User: The target is 3-phosphoglycerate kinase from Atopomonas, possibly just one domain of it: MLKQIVAWGGLCCALPAWAFPIEVTPQFVGAPLQYEAQALARNMAVLHVRNDTSQAQRCSVRLSNGPEGDQWRRVQLAPGEKAAVSASFQREVVRLRIWLNCQPQ
The starting binder is this nanobody: QVQLQESGGGLVQAGGSLRLSCAASGSTFDIFAMGWYRQAPGKLRELVAAIIEGGITKYADSVKGRFTISRDNAKNTVYLQMNSLKAEDTAVYYCNANAERRGRTYSYWGQGTQVTVSS

A model of the two together, with the target as the first chain:
């Protein structure tokens, strides 16, 4: 259930030099939501979350780049609603881990 | 503003138990996540356990099955029951709380409590 963009050198697919890997670990109390993470710059990322469920959802997001402290966000999504959760870091990110936890309201 | 008061740290033999407490005071109604981080000398601070609104709990792999986080909502207090302690659990433990207001997150930290596990 994790979506991850993985760069491979030597193939015809080229990625920006700053496209660090992002690992998203979801946990959904009810029906799952849709999500996708993307690096925006060497020190920036966004997690897109869409609530395709029939219930309003409350989500917590924890983001960790390792050496810096964790960042936390909360979003609330009506049925059909989507949100973009962005974070910036002071340092270039080598690997980003995101934990996405959602529950029906 | 939120203030966090930690207690329950100390010296304990390997295999022993400790219970950490963290009481939140001030404007606590918007807190959506509370938890414990730890930092050993020469290491990065790491999440040990968190409790999120709705009662969802998370644990570092190294403590699963040994540590239990819980929250008393009436007292705005979070607890970390630490059983089967190992020398590798030695660290300063920090309470953390995260509150959301109008789309912005505010992060609060305690001053830390030392846990030392002797063999």
């Amino acid at each position: 259930m994790l979506k991850q963009i993985v760069a491979w050198g030597g193939l015809c697919c080229a990625l920006p030099a700053w496209a660090f890997p992002i690992e998203v670990t979801p946990q959904f109390v009810g029906a799952p939501l849709q999500y996708e993470a993307q690096a925006l710059a060497r020190n920036m990322a966004v997690l897109h979350v869409r609530n395709d469920t029939s219930q309003a959802q409350r989500c917590s997001v924890r983001l960790s780049n390792g050496p810096e402290g964790d960042q936390w966000r909360r979003v609330q999504l009506a049925p059909g609603e989507k949100a973009a959760v962005s974070a910036s870091f002071q340092r270039e990110v080598v690997r980003l881990r995101i934990w996405l936890n959602c529950q029906p309201q | 503003q939120v203030q966090l008061q930690e207690s329950g740290g100390g010296l304990v033999q390997a295999g022993g138990s400790l219970r950490l407490s963290c009481a939140a005071s001030g404007s606590t109604f918007d807190i959506f996540a509370m938890g414990w981080y730890r930092q050993a000398p020469g290491k990065l601070r790491e999440l040990v356990a968190a409790i999120i609104e709705g009662g969802i709990t998370k644990y570092a792999d190294s403590v699963k099955g040994r540590f239990t986080i819980s929250r008393d909502n009436a007292k705005n207090t979070v607890y970390l029951q630490m059983n089967s302690l190992k020398a590798e659990d030695t660290a300063v433990y920090y309470c953390n709380a995260n509150a959301e207001r109008r789309g912005r997150t505010y992060s609060y930290w305690g001053q830390g409590t030392q846990v030392t596990v002797s063999s």
Where do they meet?

Reply: The site lies mostly on target strands and includes Trp72, Asp70, Arg58, Arg62 and Arg74. The nanobody reaches it with its three CDR loops and some framework residues. Numbering is sequential along each chain, with no antibody scheme. All structures and binding changes here are computational predictions, not observations.

User: Is there any binding penalty from E53G+N98R?

Reply: Yes, a large one is predicted. In the starting design, CDR2's Glu53 forms salt bridges with target Arg58 and Arg74, and CDR3's Asn98 rests against target Trp72. The mutant cannot be placed reliably. Removing an acid and adding a base near arginines could explain that, though the two effects aren't separated.

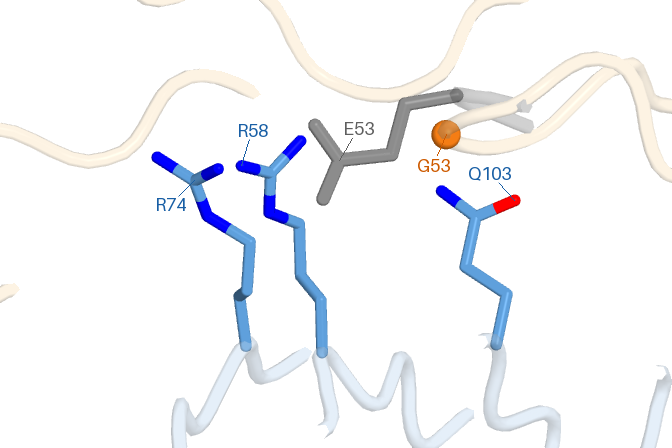
E53G laid onto the earlier pose near target Arg58, Arg74 and Gln103, with the old side chain gray, the new orange and target residues blue. In every panel, a dashed line is a polar contact in that particular model; the text goes by what most predictions agree on, which may be fewer bonds.

User: Does E100K+T105A weaken binding?

Reply: Yes, sharply, according to the prediction. In CDR3, Glu100 pairs with target Arg74, while Thr105 touches target Trp72 and hydrogen-bonds to its backbone. No dependable pose emerges. Lysine reverses the charge and alanine lacks the hydroxyl, so either could be responsible.

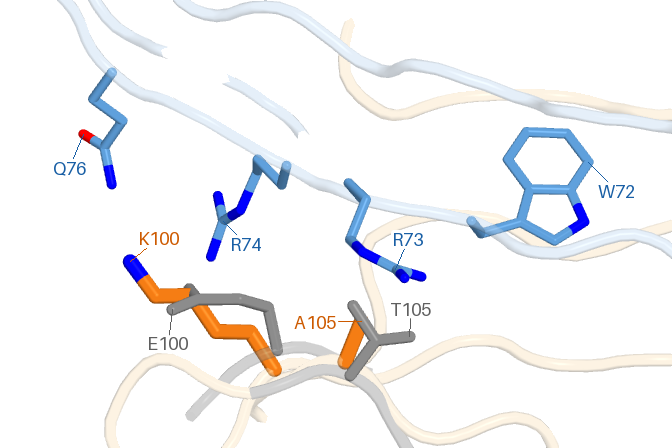
E100K+T105A laid onto the earlier pose beside target Trp72, Arg73 and Arg74.

User: Is A33V+N98K expected to increase affinity?

Reply: No, a large decrease is expected. Positions 33, in CDR1, and 98 both still touch target Trp72, and binder Ile56 gains contact with target Gln27. However, framework Tyr37 loses its hydrogen bonds to target Asp70 and Trp72. The larger side chains may disturb the fit around the tryptophan.

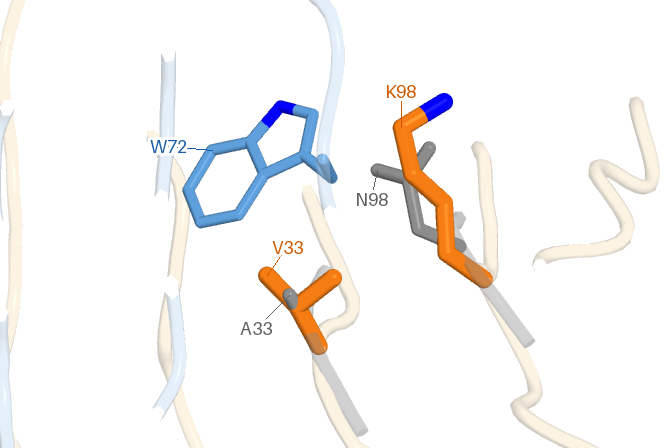
A33V+N98K beside target Trp72.

User: What happens to binding with F32H+E100D?

Reply: It likely falls a long way. CDR1's Phe32 lies against target Trp72, Arg73 and Arg74, and the mutant's placement is uncertain. Histidine is smaller and more polar, while aspartate may be too short to reach Arg74 as Glu100 does. Neither can be singled out.

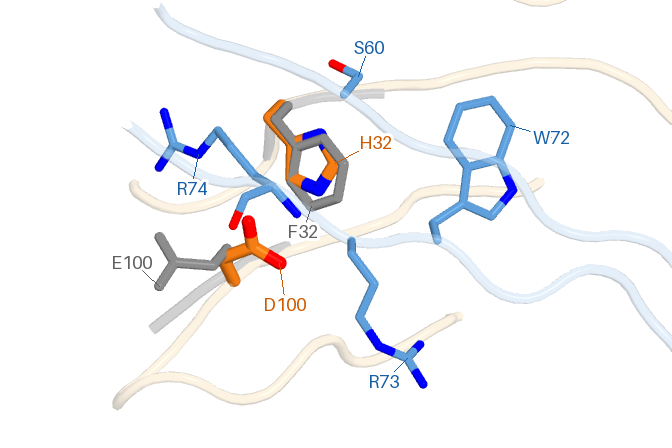
F32H+E100D laid onto the earlier pose near target Ser60, Trp72, Arg73 and Arg74.

User: Does A33V alone make the binder stick better?

Reply: No, predicted binding is much worse. Ala33 sits against target Trp72, and valine there leaves no trustworthy pose. The space probably fits a methyl group but not a branched side chain.

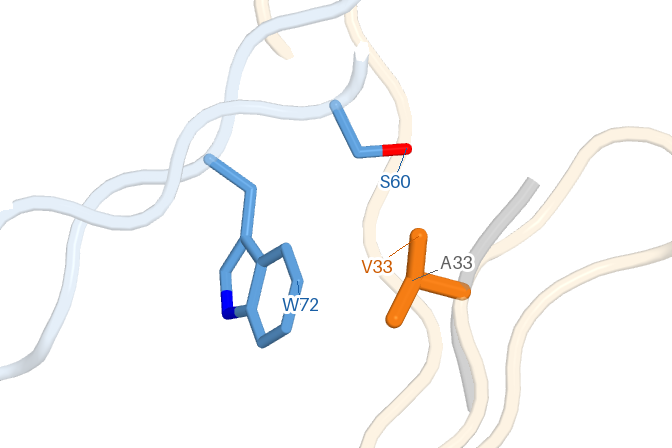
A33V laid onto the earlier pose near target Ser60 and Trp72.

User: Does K58L carry a penalty?

Reply: No, it brings a predicted gain and becomes the running best. CDR2's Lys58 hydrogen-bonds to target Gln27 and Asn101, whereas leucine only grazes those residues and target Arg62, Trp72 and Trp99. The contacts alone don't explain the gain, but removing a positive charge near Arg62 might.

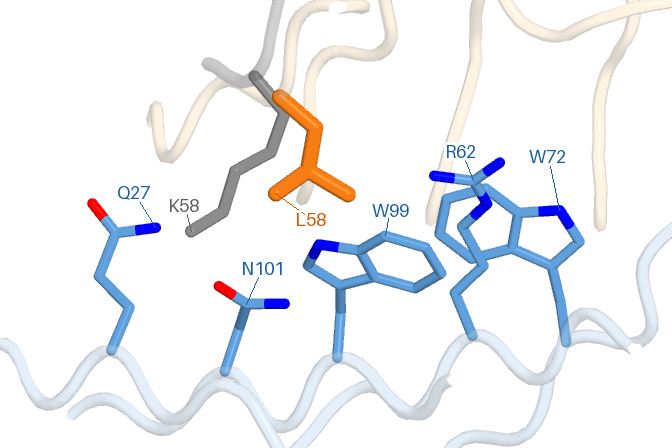
K58L among target Gln27, Arg62, Trp72, Trp99 and Asn101.

User: On that background, does A50P weaken binding?

Reply: No, modelled binding looks about the same. Proline keeps the contact that CDR2's Ala50 makes with target Trp72, perhaps because it is also compact and nonpolar. Binder Gly54 gains a backbone hydrogen bond to target Gln103, while binder Ile52 loses touch with target Ser60. The running best keeps alanine.

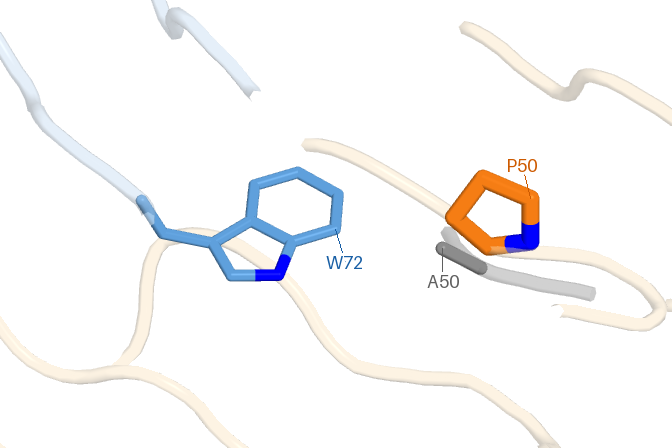
A50P beside target Trp72.

User: Should A50V+E53R raise affinity?

Reply: No, a steep drop is expected. Ala50 touches target Trp72, and Glu53 pairs with target Arg58 and Arg74 while its backbone hydrogen-bonds to target Gln103. The mutant finds no convincing pose. Charge repulsion is plausible, and valine may add crowding.

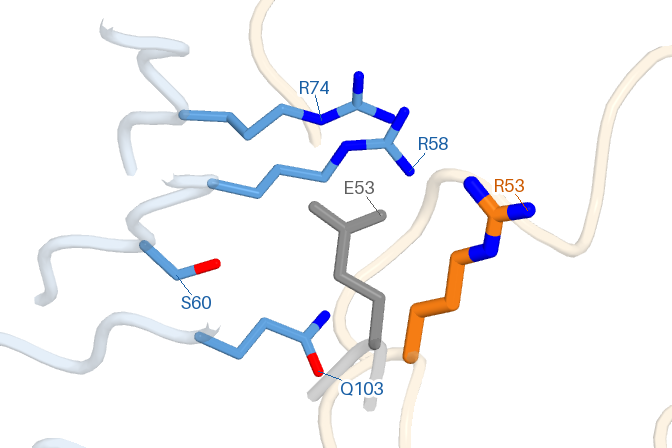
E53R laid onto the earlier pose near target Arg58, Arg74 and Gln103.

User: How does binding respond to I52Y+I56L?

Reply: It is predicted to fall heavily. In CDR2, Ile52 contacts target Ser60, Trp72 and Asn101, and Ile56 contacts target Val29 and Asn101. The mutant's binding mode is unresolved. Tyrosine may be too bulky, but leucine's different shape could also matter.

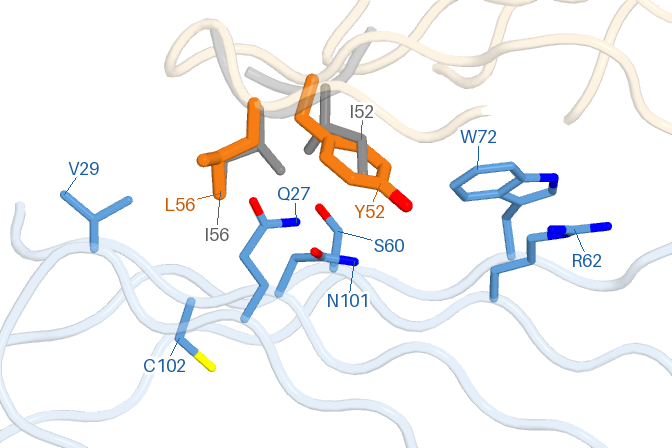
I52Y+I56L laid onto the earlier pose near target Val29, Ser60, Trp72 and Asn101.

User: Does E53R by itself give a tighter grip?

Reply: No, computed binding is far worse, with no reliable placement. This substitution puts a positive charge where Glu53 pairs with target Arg58 and Arg74. Together with the glycine-containing mutant, it suggests that this spot needs an acid.

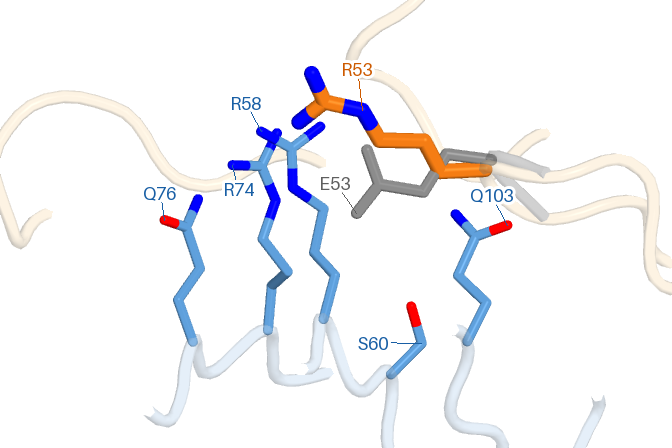
E53R laid onto the earlier pose near target Arg58, Ser60, Arg74 and Gln103.

User: Is there a binding cost to A33D?

Reply: Yes, a large predicted cost. Aspartate replaces the methyl group against target Trp72, and the complex cannot be modelled with confidence. Like valine, it is bigger than alanine, and burying its charge may add to the trouble.

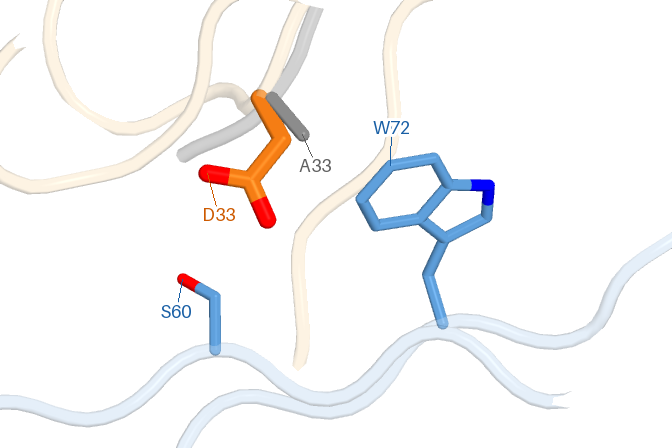
A33D laid onto the earlier pose near target Ser60 and Trp72.

User: Is binding weaker with G54L?

Reply: Yes, it is predicted to weaken. CDR2's Gly54 just brushes target Gln103, and leucine makes fuller contact, so the contacts don't account for the loss. The loop may need a backbone shape that glycine adopts more easily.

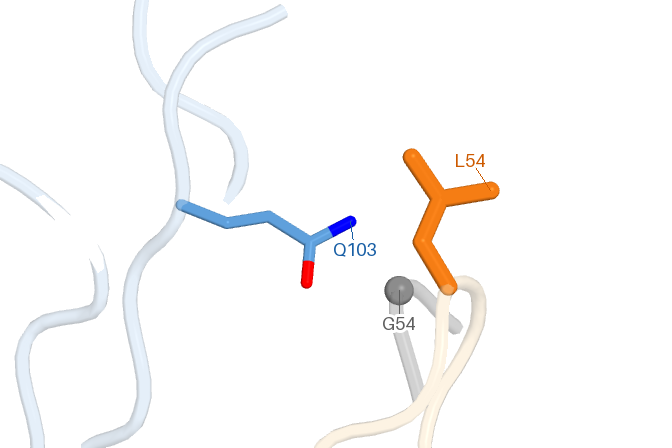
G54L beside target Gln103.

User: Would you expect higher affinity from A50N+N98V?

Reply: No, a decrease is expected. Val98 keeps touching target Trp72, but Asn50 only skims it and target Arg62. Binder Tyr37 loses its hydrogen bond to Trp72, binder Ile52 leaves target Ser60, and binder Thr105 replaces Phe32 against target Arg73. The fit around the tryptophan seems looser, through either substitution or both.

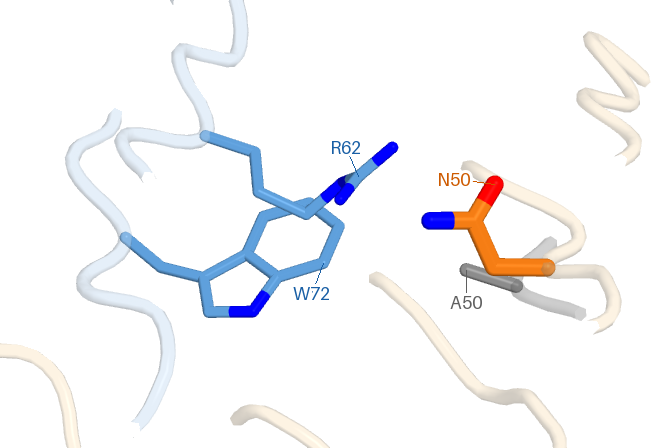
A50N near target Arg62 and Trp72.

User: What does I52L+L58E do to binding?

Reply: It likely goes up, and this mutant becomes the running best. Leu52 keeps isoleucine's contacts with target Trp72 and Asn101 but leaves Ser60. Where Leu58 made only glancing contacts, Glu58 forms a salt bridge with target Arg62, lies against Trp99 and hydrogen-bonds to Asn101. That looks favorable, but this comparison cannot divide the credit.

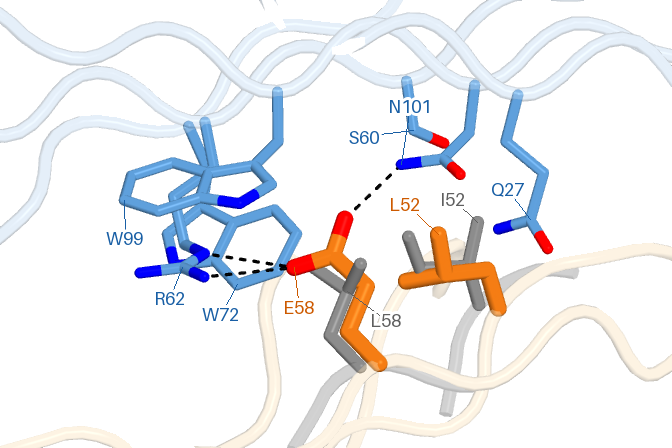
I52L+L58E among target Ser60, Arg62, Trp72, Trp99 and Asn101.

User: Does A33V help this running best stick?

Reply: No, predicted binding is again far worse. Swapping alanine for valine against target Trp72 leaves the pose undetermined, so the CDR2 changes apparently make no extra room there.

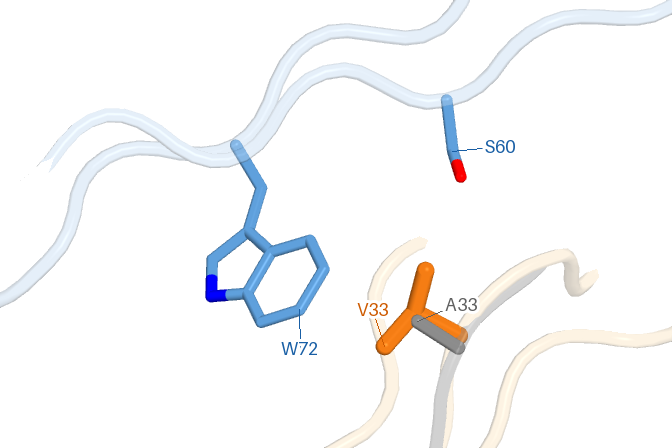
A33V near target Ser60 and Trp72.

User: Any penalty from A33V+E58L?

Reply: Yes, a heavy one is predicted. Val33 still touches target Trp72, and Leu58 trades glutamate's contacts with target Arg62, Trp99 and Asn101 for Trp72. The binder shifts, separating its Phe32 from target Ser60, Leu44 from Pro67 and Glu100 from Arg74. Valine is the likely cause, given its effect alone.

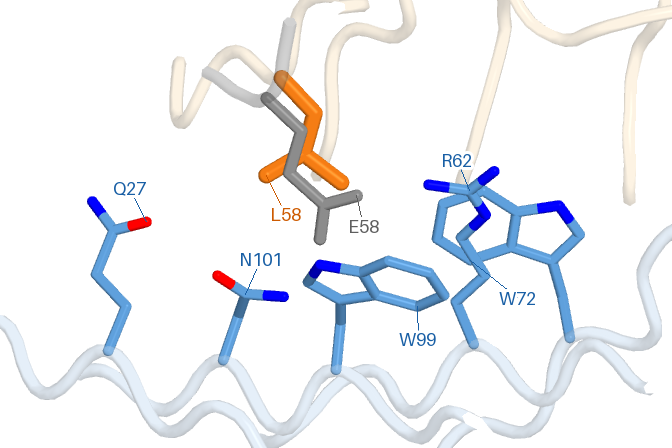
E58L among target Arg62, Trp72, Trp99 and Asn101.

User: Does E58L alone weaken binding?

Reply: No, predicted binding is about unchanged, and the running best keeps Glu58. Leucine gives up the salt bridge to target Arg62 and the hydrogen bond to Asn101, but it settles against Trp72, and binder Gly54 gains a backbone hydrogen bond to target Gln103. The salt bridge thus seems dispensable, and I52L may supply much of the earlier gain.

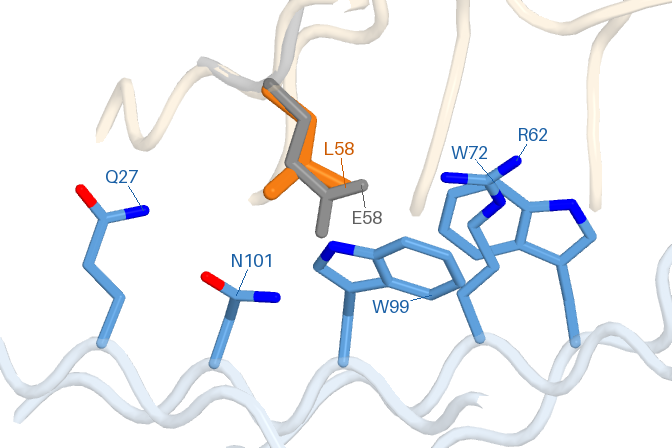
E58L near target Gln27, Arg62, Trp72, Trp99 and Asn101.

User: Which design is best overall?

Reply: The one carrying I52L+K58E relative to the start. It is predicted to bind far better than the starting design, with a confidently modelled interface.
Its sequence is: QVQLQESGGGLVQAGGSLRLSCAASGSTFDIFAMGWYRQAPGKLRELVAAILEGGITEYADSVKGRFTISRDNAKNTVYLQMNSLKAEDTAVYYCNANAERRGRTYSYWGQGTQVTVSS

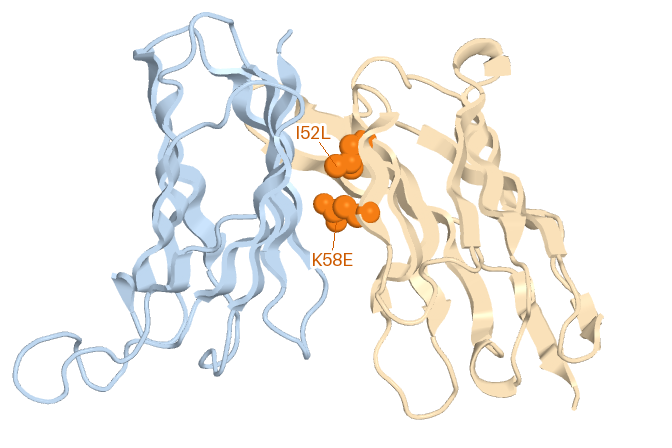
The whole final complex, with the target pale blue, the binder pale orange and side chains that differ from the start as orange spheres.

User: What does this target want from a binder?

Reply: The predictions favor a close fit around target Trp72, made by binder Phe32, Ala33, Ala50, Leu52, Asn98 and Thr105, with Tyr37 hydrogen-bonding to Trp72 and Asp70. Position 33 does best with alanine, 50 with compact alanine or proline, and 52 apparently with leucine. Binder Leu44, Leu47 and Ile56 add contacts with target Pro67, Arg62 and Val29, respectively.

They also favor acids facing the target's arginines, most clearly Glu53 against Arg58 and Arg74. Glu100 pairs with Arg74 too, though it changes only in double mutants. Binder position 58 accepts glutamate or leucine, and 54 prefers glycine to leucine. The things to avoid are positive charge near those arginines, larger side chains at 33 and, less certainly, bulky or polar substitutions elsewhere around Trp72.